Designing a Minibinder for Uracil Phosphoribosyltransferase

The target is uracil phosphoribosyltransferase: MAKVHVSDHPLIKHKVTILRDRDTDSLQFRNLIREITILLAYEATADLKLCPTKVQTPLAEAEGFELEESIGLVPILRAGLGMVNGIWELMPQAEVWHIGLYRDERTLKPVEYYNKLPIAPTVQVVLVLDPMLATGGSAVATIDILKRWGAQRIKYMGIIGAPEGVKHLAESHPDVDIYLAALDKHLTPEPQKPGDPPPGFIVPGLGDAGDRQFGTG

The starting design is a 90-residue minibinder: MIKVDVEGNFIDIVIEDEERGQIVVAEAYYDPEEDYIEFYILILRGRRASLYEFRYDNGEISRINEANPDIDEDDLREIVKRVVDIVKSQ

In silico complex, binder last:
Amino acid sequence: MAKVHVSDHPLIKHKVTILRDRDTDSLQFRNLIREITILLAYEATADLKLCPTKVQTPLAEAEGFELEESIGLVPILRAGLGMVNGIWELMPQAEVWHIGLYRDERTLKPVEYYNKLPIAPTVQVVLVLDPMLATGGSAVATIDILKRWGAQRIKYMGIIGAPEGVKHLAESHPDVDIYLAALDKHLTPEPQKPGDPPPGFIVPGLGDAGDRQFGTG
Amino acid sequence: MIKVDVEGNFIDIVIEDEERGQIVVAEAYYDPEEDYIEFYILILRGRRASLYEFRYDNGEISRINEANPDIDEDDLREIVKRVVDIVKSQ
Repeated sequence: MAKVHVSDHPLIKHKVTILRDRDTDSLQFRNLIREITILLAYEATADLKLCPTKVQTPLAEAEGFELEESIGLVPILRAGLGMVNGIWELMPQAEVWHIGLYRDERTLKPVEYYNKLPIAPTVQVVLVLDPMLATGGSAVATIDILKRWGAQRIKYMGIIGAPEGVKHLAESHPDVDIYLAALDKHLTPEPQKPGDPPPGFIVPGLGDAGDRQFGTG
Repeated sequence: MIKVDVEGNFIDIVIEDEERGQIVVAEAYYDPEEDYIEFYILILRGRRASLYEFRYDNGEISRINEANPDIDEDDLREIVKRVVDIVKSQ
């Protein structure tokens, strides 16, 4: 069973609350995505392997460490690019790969429309970045592609998830650890009457991350 | 090869240039009434990636943010113009 890590960090809790607020404007929203991602990446990278090294200070040789594992980032869809900014603040050398997926309007399933990954993985750890783990369909499809590519250590990082998406991802890829800033109650169901919201939205959530990230002019 | 996906005011673009070994991924919000675009551009060249944020407002293009800038400015300007043209043709 995949390990599901929901952050307890007070700053993440504080920032997620502001992120949810309907009055938070798009600039602040983008800044919060970046900031929350930085904090969550700190937690998600806590198990990276180190190798020893030595450096010269102005006074003496010092014992130290460098990362043994290199990092690749795979943002999913619109809002995932905003998370790349956050991680690059910490790890500007992290590689970024994009896999083209779209949602088939008939089947409602993700369809790969391009894949230009190198023949073999160039990194040891892959972070899949997706602010909203709703149904989990895009996350599962992306990780399927990465596993066929040969990626061995894959972690999923999201801002807000629903239990439905977490279950879907964890059952499909039990070897992938899931890191979330918050885990919400459920997804909206199929509408039963006029006025019901569309299905598949995280509740309480924050609305549509893509809409919130870009303001209306 | 160019792939474009449109959902409301949101436009996603992937431009693949195999001769240059380059992939451009753009994610844009377009308000045609205001002649206004906000967009990210991710540029992949081999193992190197650069991310930029731009705003287009009535003919004026401004750079809002950048991470790991590694693209020659003339190349970047050409890429940005191409993305804006594609967005506005939708």

All structures and binding outcomes here are computed rather than measured.

The binder lays a β-sheet against the target. Its early strands meet the target's Arg78, Tyr113, Tyr114 and Lys116. Its later strands cover the target's nonpolar Leu81, Trp88 and Val96 and reach Arg30 and Phe214. Each candidate is made from the current lead, the best design so far, and compared with it.

1. Is the D12T candidate a stronger or weaker binder than the starting design? Prediction: Stronger. On strand 2, binder Asp12 forms a salt bridge with target Arg78, whereas threonine only grazes Arg78 and Leu77. Threonine suits β-strands, which may outweigh the lost charge pair. D12T is carried forward.

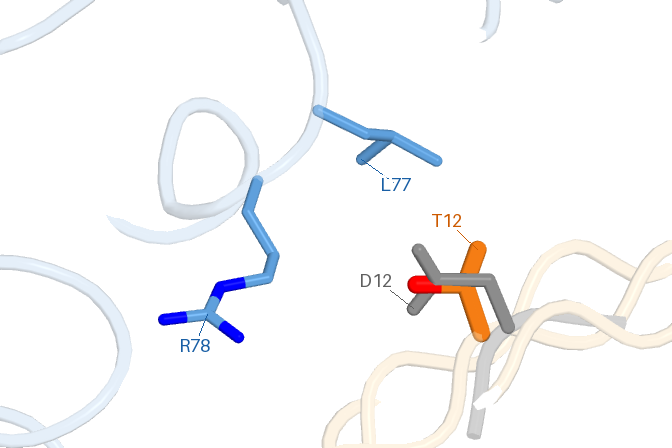
D12T beside target Leu77 and Arg78, with the old side chain gray, the new one orange and target residues blue. Each close-up shows one of several predicted models, with close polar atoms joined by dashes; the discussion ignores those that don't recur across predictions.

2. Does K3Y reduce binding to the target? Prediction: No, binding holds. Lysine and tyrosine at this strand 1 position both rest against target Tyr113, so the ring appears to add little. The current lead stays.

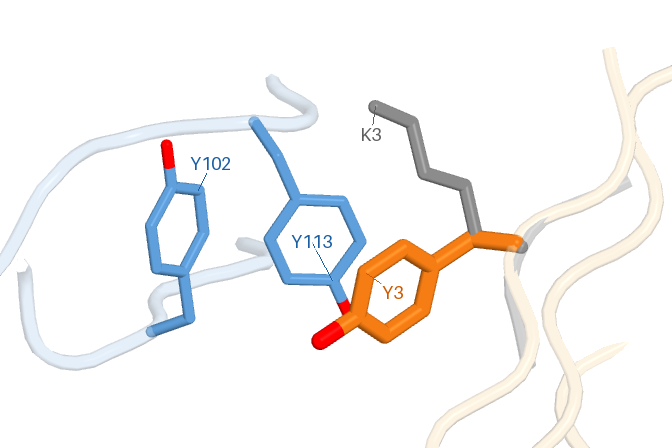
K3Y with target Tyr102 and Tyr113.

3. How does the candidate with V25M and R47W compare with the current lead in affinity? Prediction: It falls far short. On strand 3, binder Met25 adds target Leu77 to valine's contact with His98. In a loop, binder Trp47 leaves target Glu95 and Thr122 for Trp97 and Pro118. The binder shifts and its Glu16 loses a salt bridge to target Lys116, perhaps because of the added bulk. Both mutations are dropped.

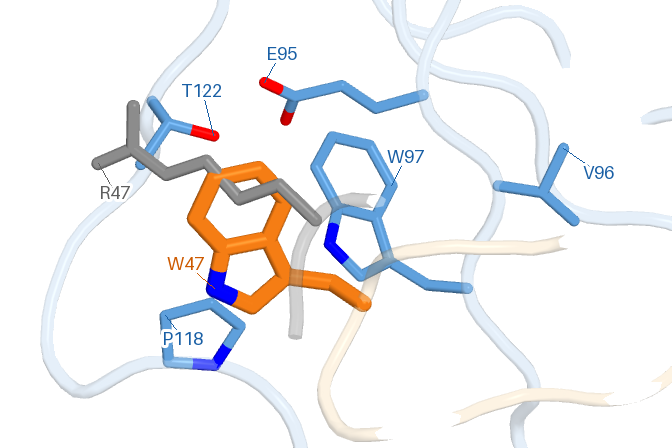
R47W with target Glu95, Trp97, Pro118 and Thr122.

4. What is the expected effect of E27F, Y29L and E38Q on binding? Prediction: A large loss. The candidate cannot be placed reliably on the target. In the current lead, binder Glu27 hydrogen-bonds to target Gln213 and the Ala79 backbone, binder Tyr29 lies against target Phe214 and Gly215, and binder Glu38 pairs with target Arg30. Losing these polar anchors probably hurts, though the mutations cannot be judged separately.

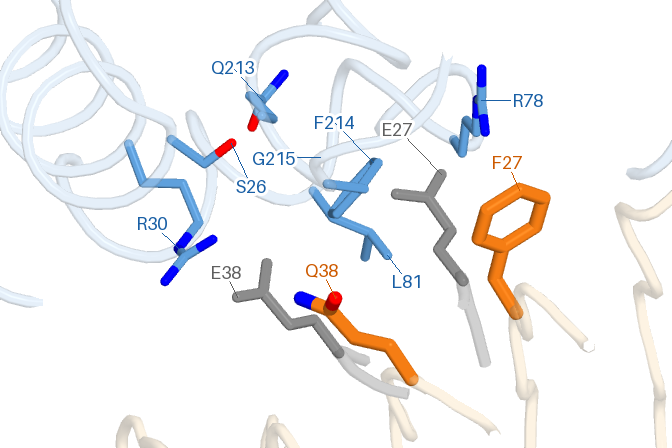
E27F and E38Q near target Arg30, Arg78, Gln213 and Phe214.

5. Is the N68K candidate a stronger or weaker binder? Prediction: Neither, it is about on par. In this binder loop, both side chains touch target Trp88 and hydrogen-bond to the Pro92 backbone, so lysine seems to do the same job. The current lead stays.

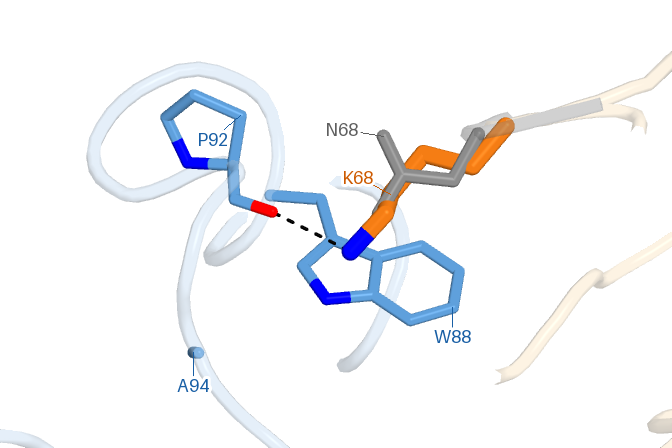
N68K with target Trp88, Pro92 and Ala94.

6. Do F10N, L42E and N68D together reduce binding? Prediction: Yes, greatly. No dependable binding arrangement emerges. In the current lead, binder Phe10 leans on target Arg78, binder Leu42 on target Leu81 and Val96, and binder Asn68 on target Trp88. Burying a charge at position 42 on strand 4 is a plausible cause, but it is not tested alone.

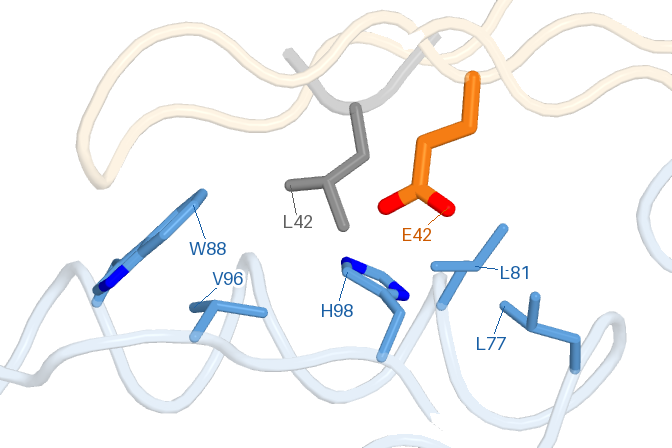
L42E among target Leu81, Trp88 and Val96.

7. How does the candidate with E16Q, L42Y and R47N compare in affinity? Prediction: It falls far below the current lead. Its placement is too uncertain to read new contacts. Binder Glu16 gives up the charge that pairs with target Lys116, and binder Arg47, beside target Glu95, is shortened. Tyrosine may also crowd the space binder Leu42 fills against target Leu81 and Val96.

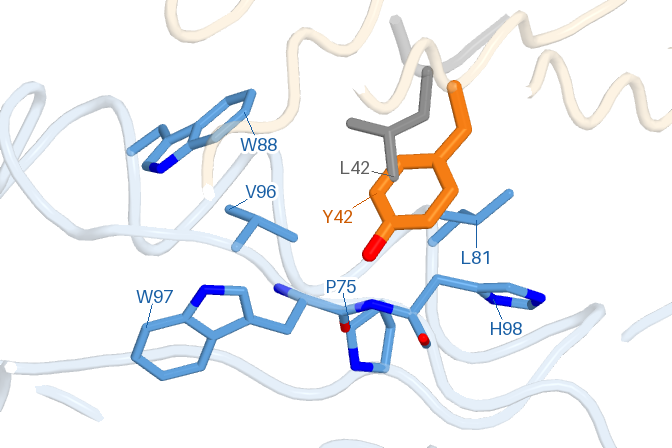
L42Y among target Leu81, Trp88, Val96 and His98.

8. What should we expect from V25L with E27F? Prediction: Sharply diminished binding. Again the binder finds no reliable position. Leucine enlarges binder Val25 beside target His98, while phenylalanine cannot make binder Glu27's hydrogen bonds to target Ala79 and Gln213. Both candidates carrying E27F behave this way, suggesting that this site needs a polar partner.

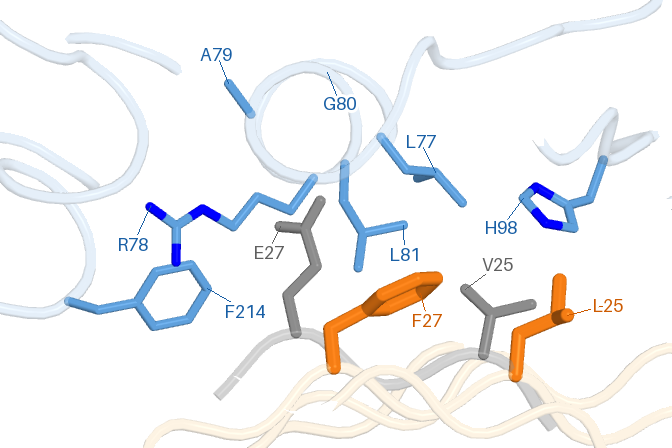
E27F and V25L near target Arg78, Ala79, Leu81 and His98.

9. Is the candidate with K3Y and Y36F a stronger or weaker binder? Prediction: Stronger. Binder Tyr3 meets target Tyr113, as lysine does, and position 36 on strand 4 has no lasting target contact before or after. K3Y alone is neutral, which points to Y36F or the combination, but the contacts do not explain the gain. Both are carried forward.

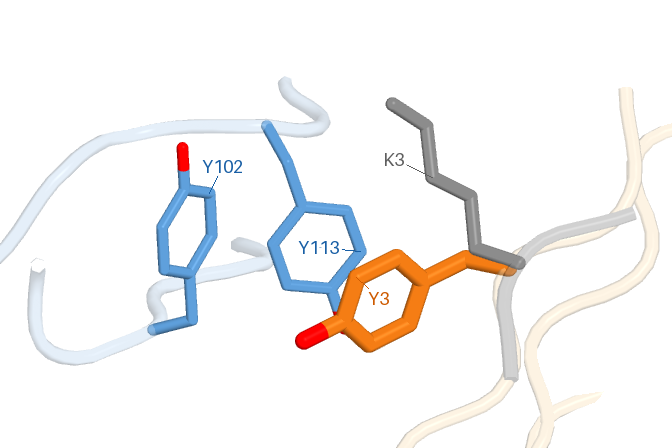
K3Y with target Tyr102 and Tyr113.

10. Do V25L, Y29F and E53H reduce binding? Prediction: Yes, they do. Binder Leu25 reaches target Leu77 as well as His98, but binder Phe29 keeps only target Phe214, losing Gly215. On strand 5, binder His53 touches target Arg30 and Phe214 without glutamate's salt bridge to Arg30, which may account for part of the decline. The current lead stays.

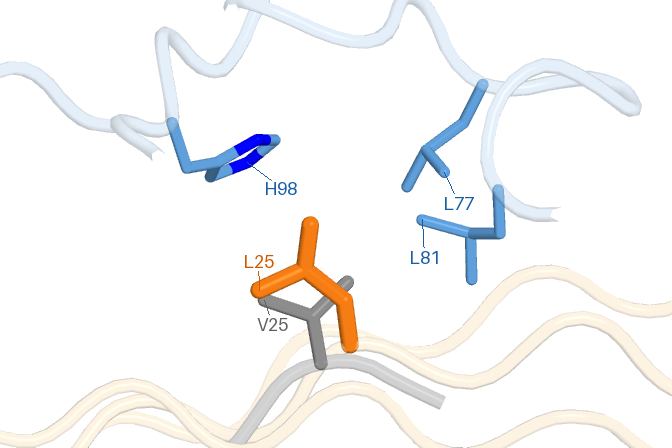
V25L with target Leu77, Leu81 and His98.

11. How does the A49T candidate compare in affinity? Prediction: It falls far short of the current lead. On strand 5, threonine meets target Trp88 and Val96, just as alanine does. However, binder Leu44 loses target Val96, and binder Glu27 loses its hydrogen bond to target Gln213. The spot seems too tight for a branched, polar side chain.

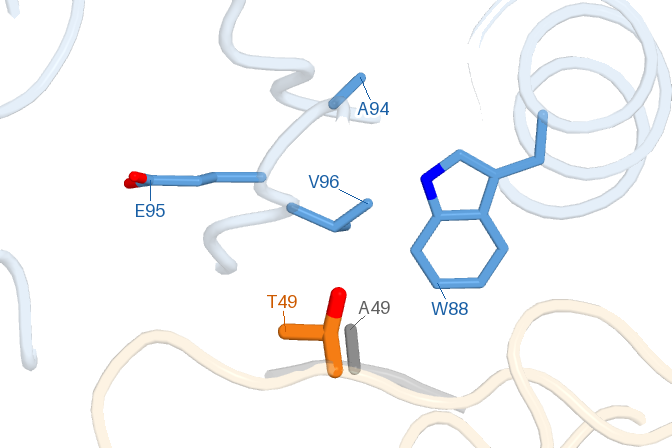
A49T with target Trp88, Ala94, Glu95 and Val96.

12. What is the expected effect of Y30F, E38D and Y40E? Prediction: Diminished binding. Binder position 30 stays off the interface. On strand 4, binder Asp38 gains a salt bridge to target Arg30 but loses glutamate's hydrogen bond to the Gly215 backbone. Binder Glu40 keeps target Leu81 and hydrogen-bonds to Gln213, but gives up tyrosine's contacts with Arg30, Gly82 and Phe214. The new polar links apparently do not repay these losses.

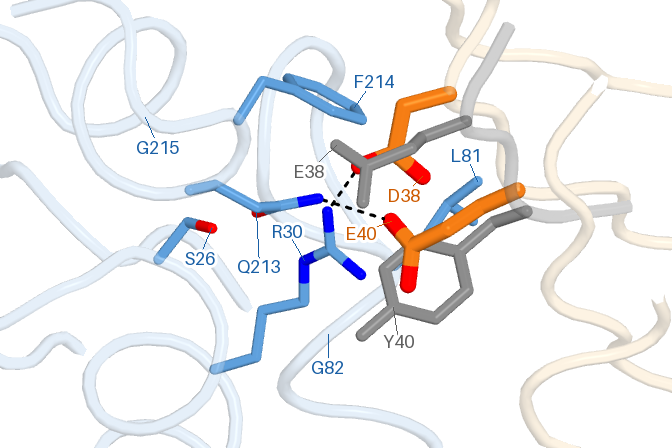
Y40E and E38D near target Arg30, Leu81, Gln213 and Phe214.

13. Is the E18S candidate a stronger or weaker binder? Prediction: Neither, it roughly matches the current lead. Binder Glu18, in a loop, only brushes target Lys116, and serine makes no persistent contact. There seems little to lose here, and the mutation is not kept.

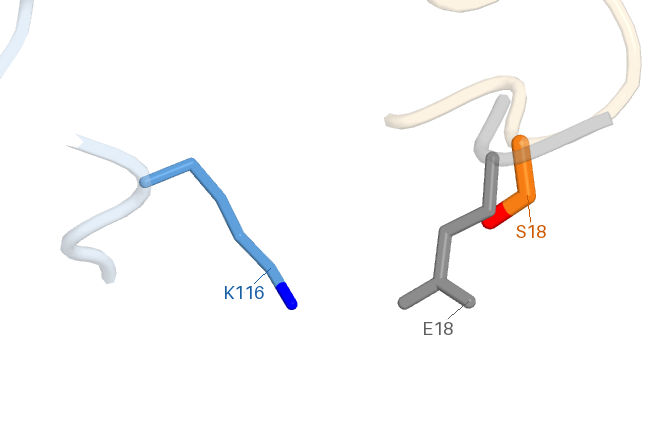
E18S near target Lys116.

14. Do M1W, S50L and L51Y reduce binding? Prediction: Yes, by a wide margin. Binder Trp1 adds target Tyr113 to methionine's contact with Tyr114, and position 50 still just skims target Trp88. On strand 5, binder Tyr51 keeps target Leu81 and Trp88 but trades Val84 for Asn85, while binder Tyr40 loses target Leu81 and Gly82. Crowding at position 51 is one possible explanation.

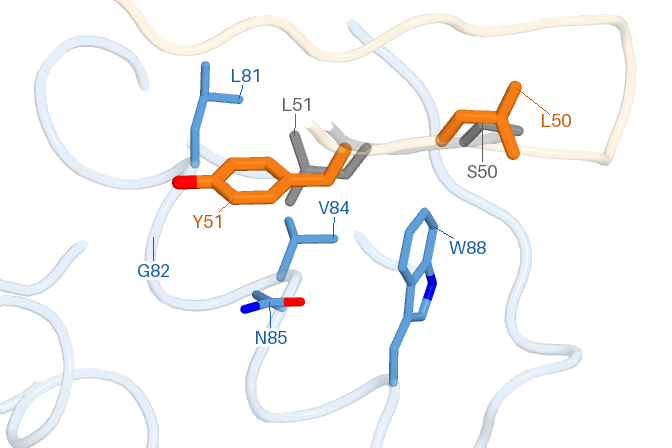
L51Y and S50L near target Leu81, Val84, Asn85 and Trp88.

15. How does the candidate with F10E, I23L and N68K compare in affinity? Prediction: It outperforms the current lead. Where binder Phe10 simply leans on target Arg78, glutamate adds a salt bridge and backbone hydrogen bonds involving Arg78 and Asp211, despite like charges nearby on Asp208 and Asp211. On strand 3, binder Leu23 adds target His98 to isoleucine's Tyr114 contact. Binder Lys68, neutral alone, touches target Trp88 and bonds to the Pro92 backbone. No single mutation can take the credit, and all three are carried forward.

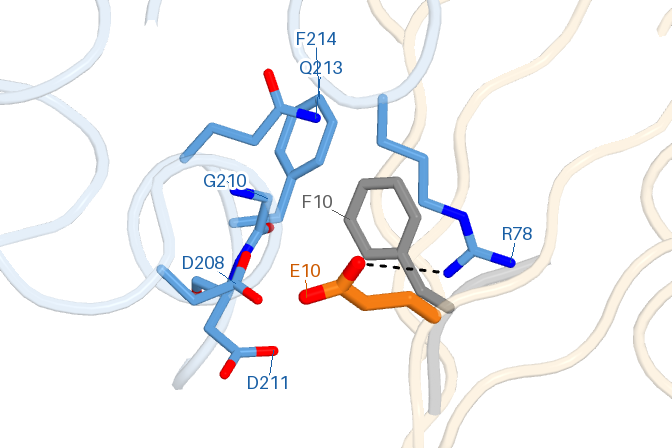
F10E with target Arg78, Asp208, Gly210 and Asp211.

16. What effect is expected from E16Q? Prediction: Diminished binding. On strand 2, glutamine keeps binder Glu16's contact with target Tyr114 but loses the salt bridge to Lys116. The side chains are similar in size, so the charge is probably what matters.

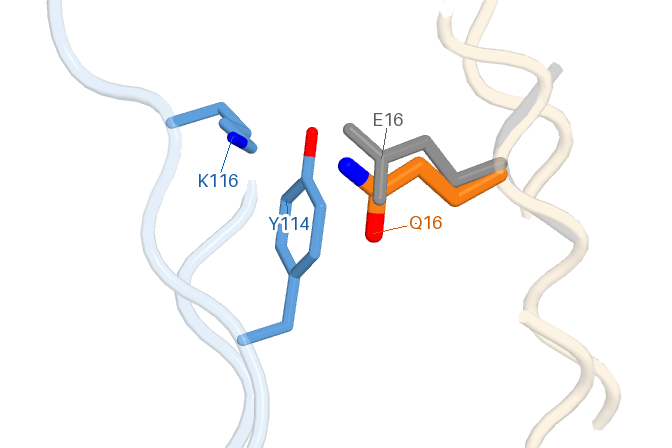
E16Q with target Tyr114 and Lys116.

17. Is the candidate with Y3Q and D5L a stronger or weaker binder? Prediction: Weaker. On strand 1, binder Gln3 keeps target Tyr113 but loses tyrosine's contact with Tyr102. Binder Leu5 touches Tyr113 in place of aspartate's salt bridge and backbone hydrogen bond with target Arg78. Either loss could contribute, and neither mutation is kept.

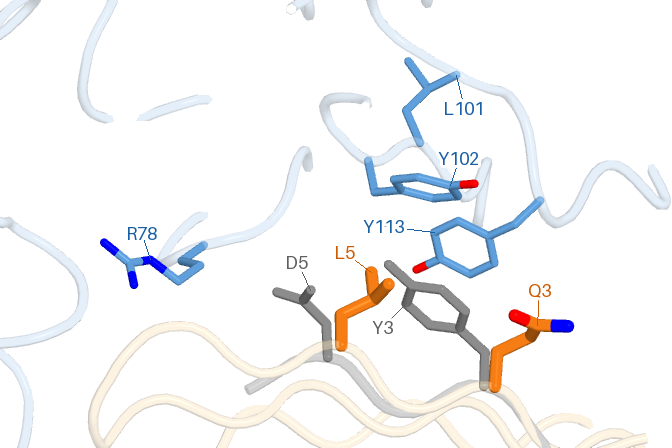
Y3Q and D5L near target Arg78, Tyr102 and Tyr113.

The best design overall is candidate 15, carrying K3Y, F10E, D12T, I23L, Y36F and N68K. It is predicted to bind far better than the starting design, with a confidently modelled interface.

Its sequence is: MIYVDVEGNEITIVIEDEERGQLVVAEAYYDPEEDFIEFYILILRGRRASLYEFRYDNGEISRINEAKPDIDEDDLREIVKRVVDIVKSQ

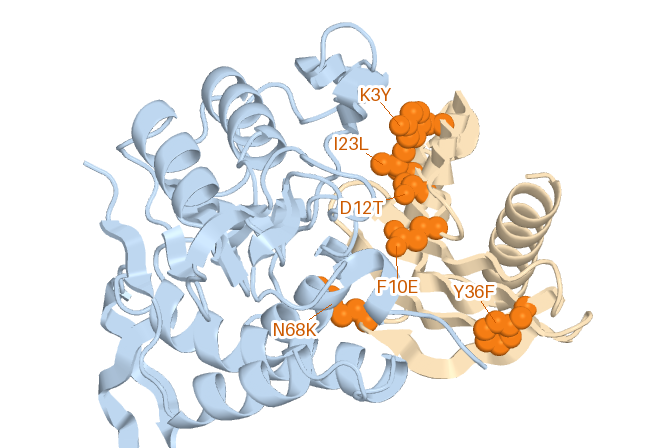
The final complex, with the target pale blue, the binder pale orange and side chains that differ from the start as orange spheres.

The predictions favor a closely fitted nonpolar patch bordered by polar anchors. Against target Leu81, Trp88 and Val96, they favor leucine at binder positions 42 and 51 and, most clearly, a small alanine at 49. Binder Val25 and Leu23 cover target His98, while binder Tyr29 and Tyr40 meet target Phe214.

Among the anchors, the best-supported are binder Glu16, paired with target Lys116, and binder Glu27, hydrogen-bonded to target Ala79 and Gln213. Target Arg78 is served by binder Asp5, Glu10 and Thr12, with threonine favored over aspartate at 12. Near target Arg30 and Gly215, the predictions favor keeping binder Glu53 and Glu38, though these are only changed alongside other positions. Binder positions 18 and 68 appear more tolerant.

The changes to avoid, on these predictions, are extra bulk or charge in the nonpolar patch, an aromatic ring at binder position 27 and loss of the charge at position 16.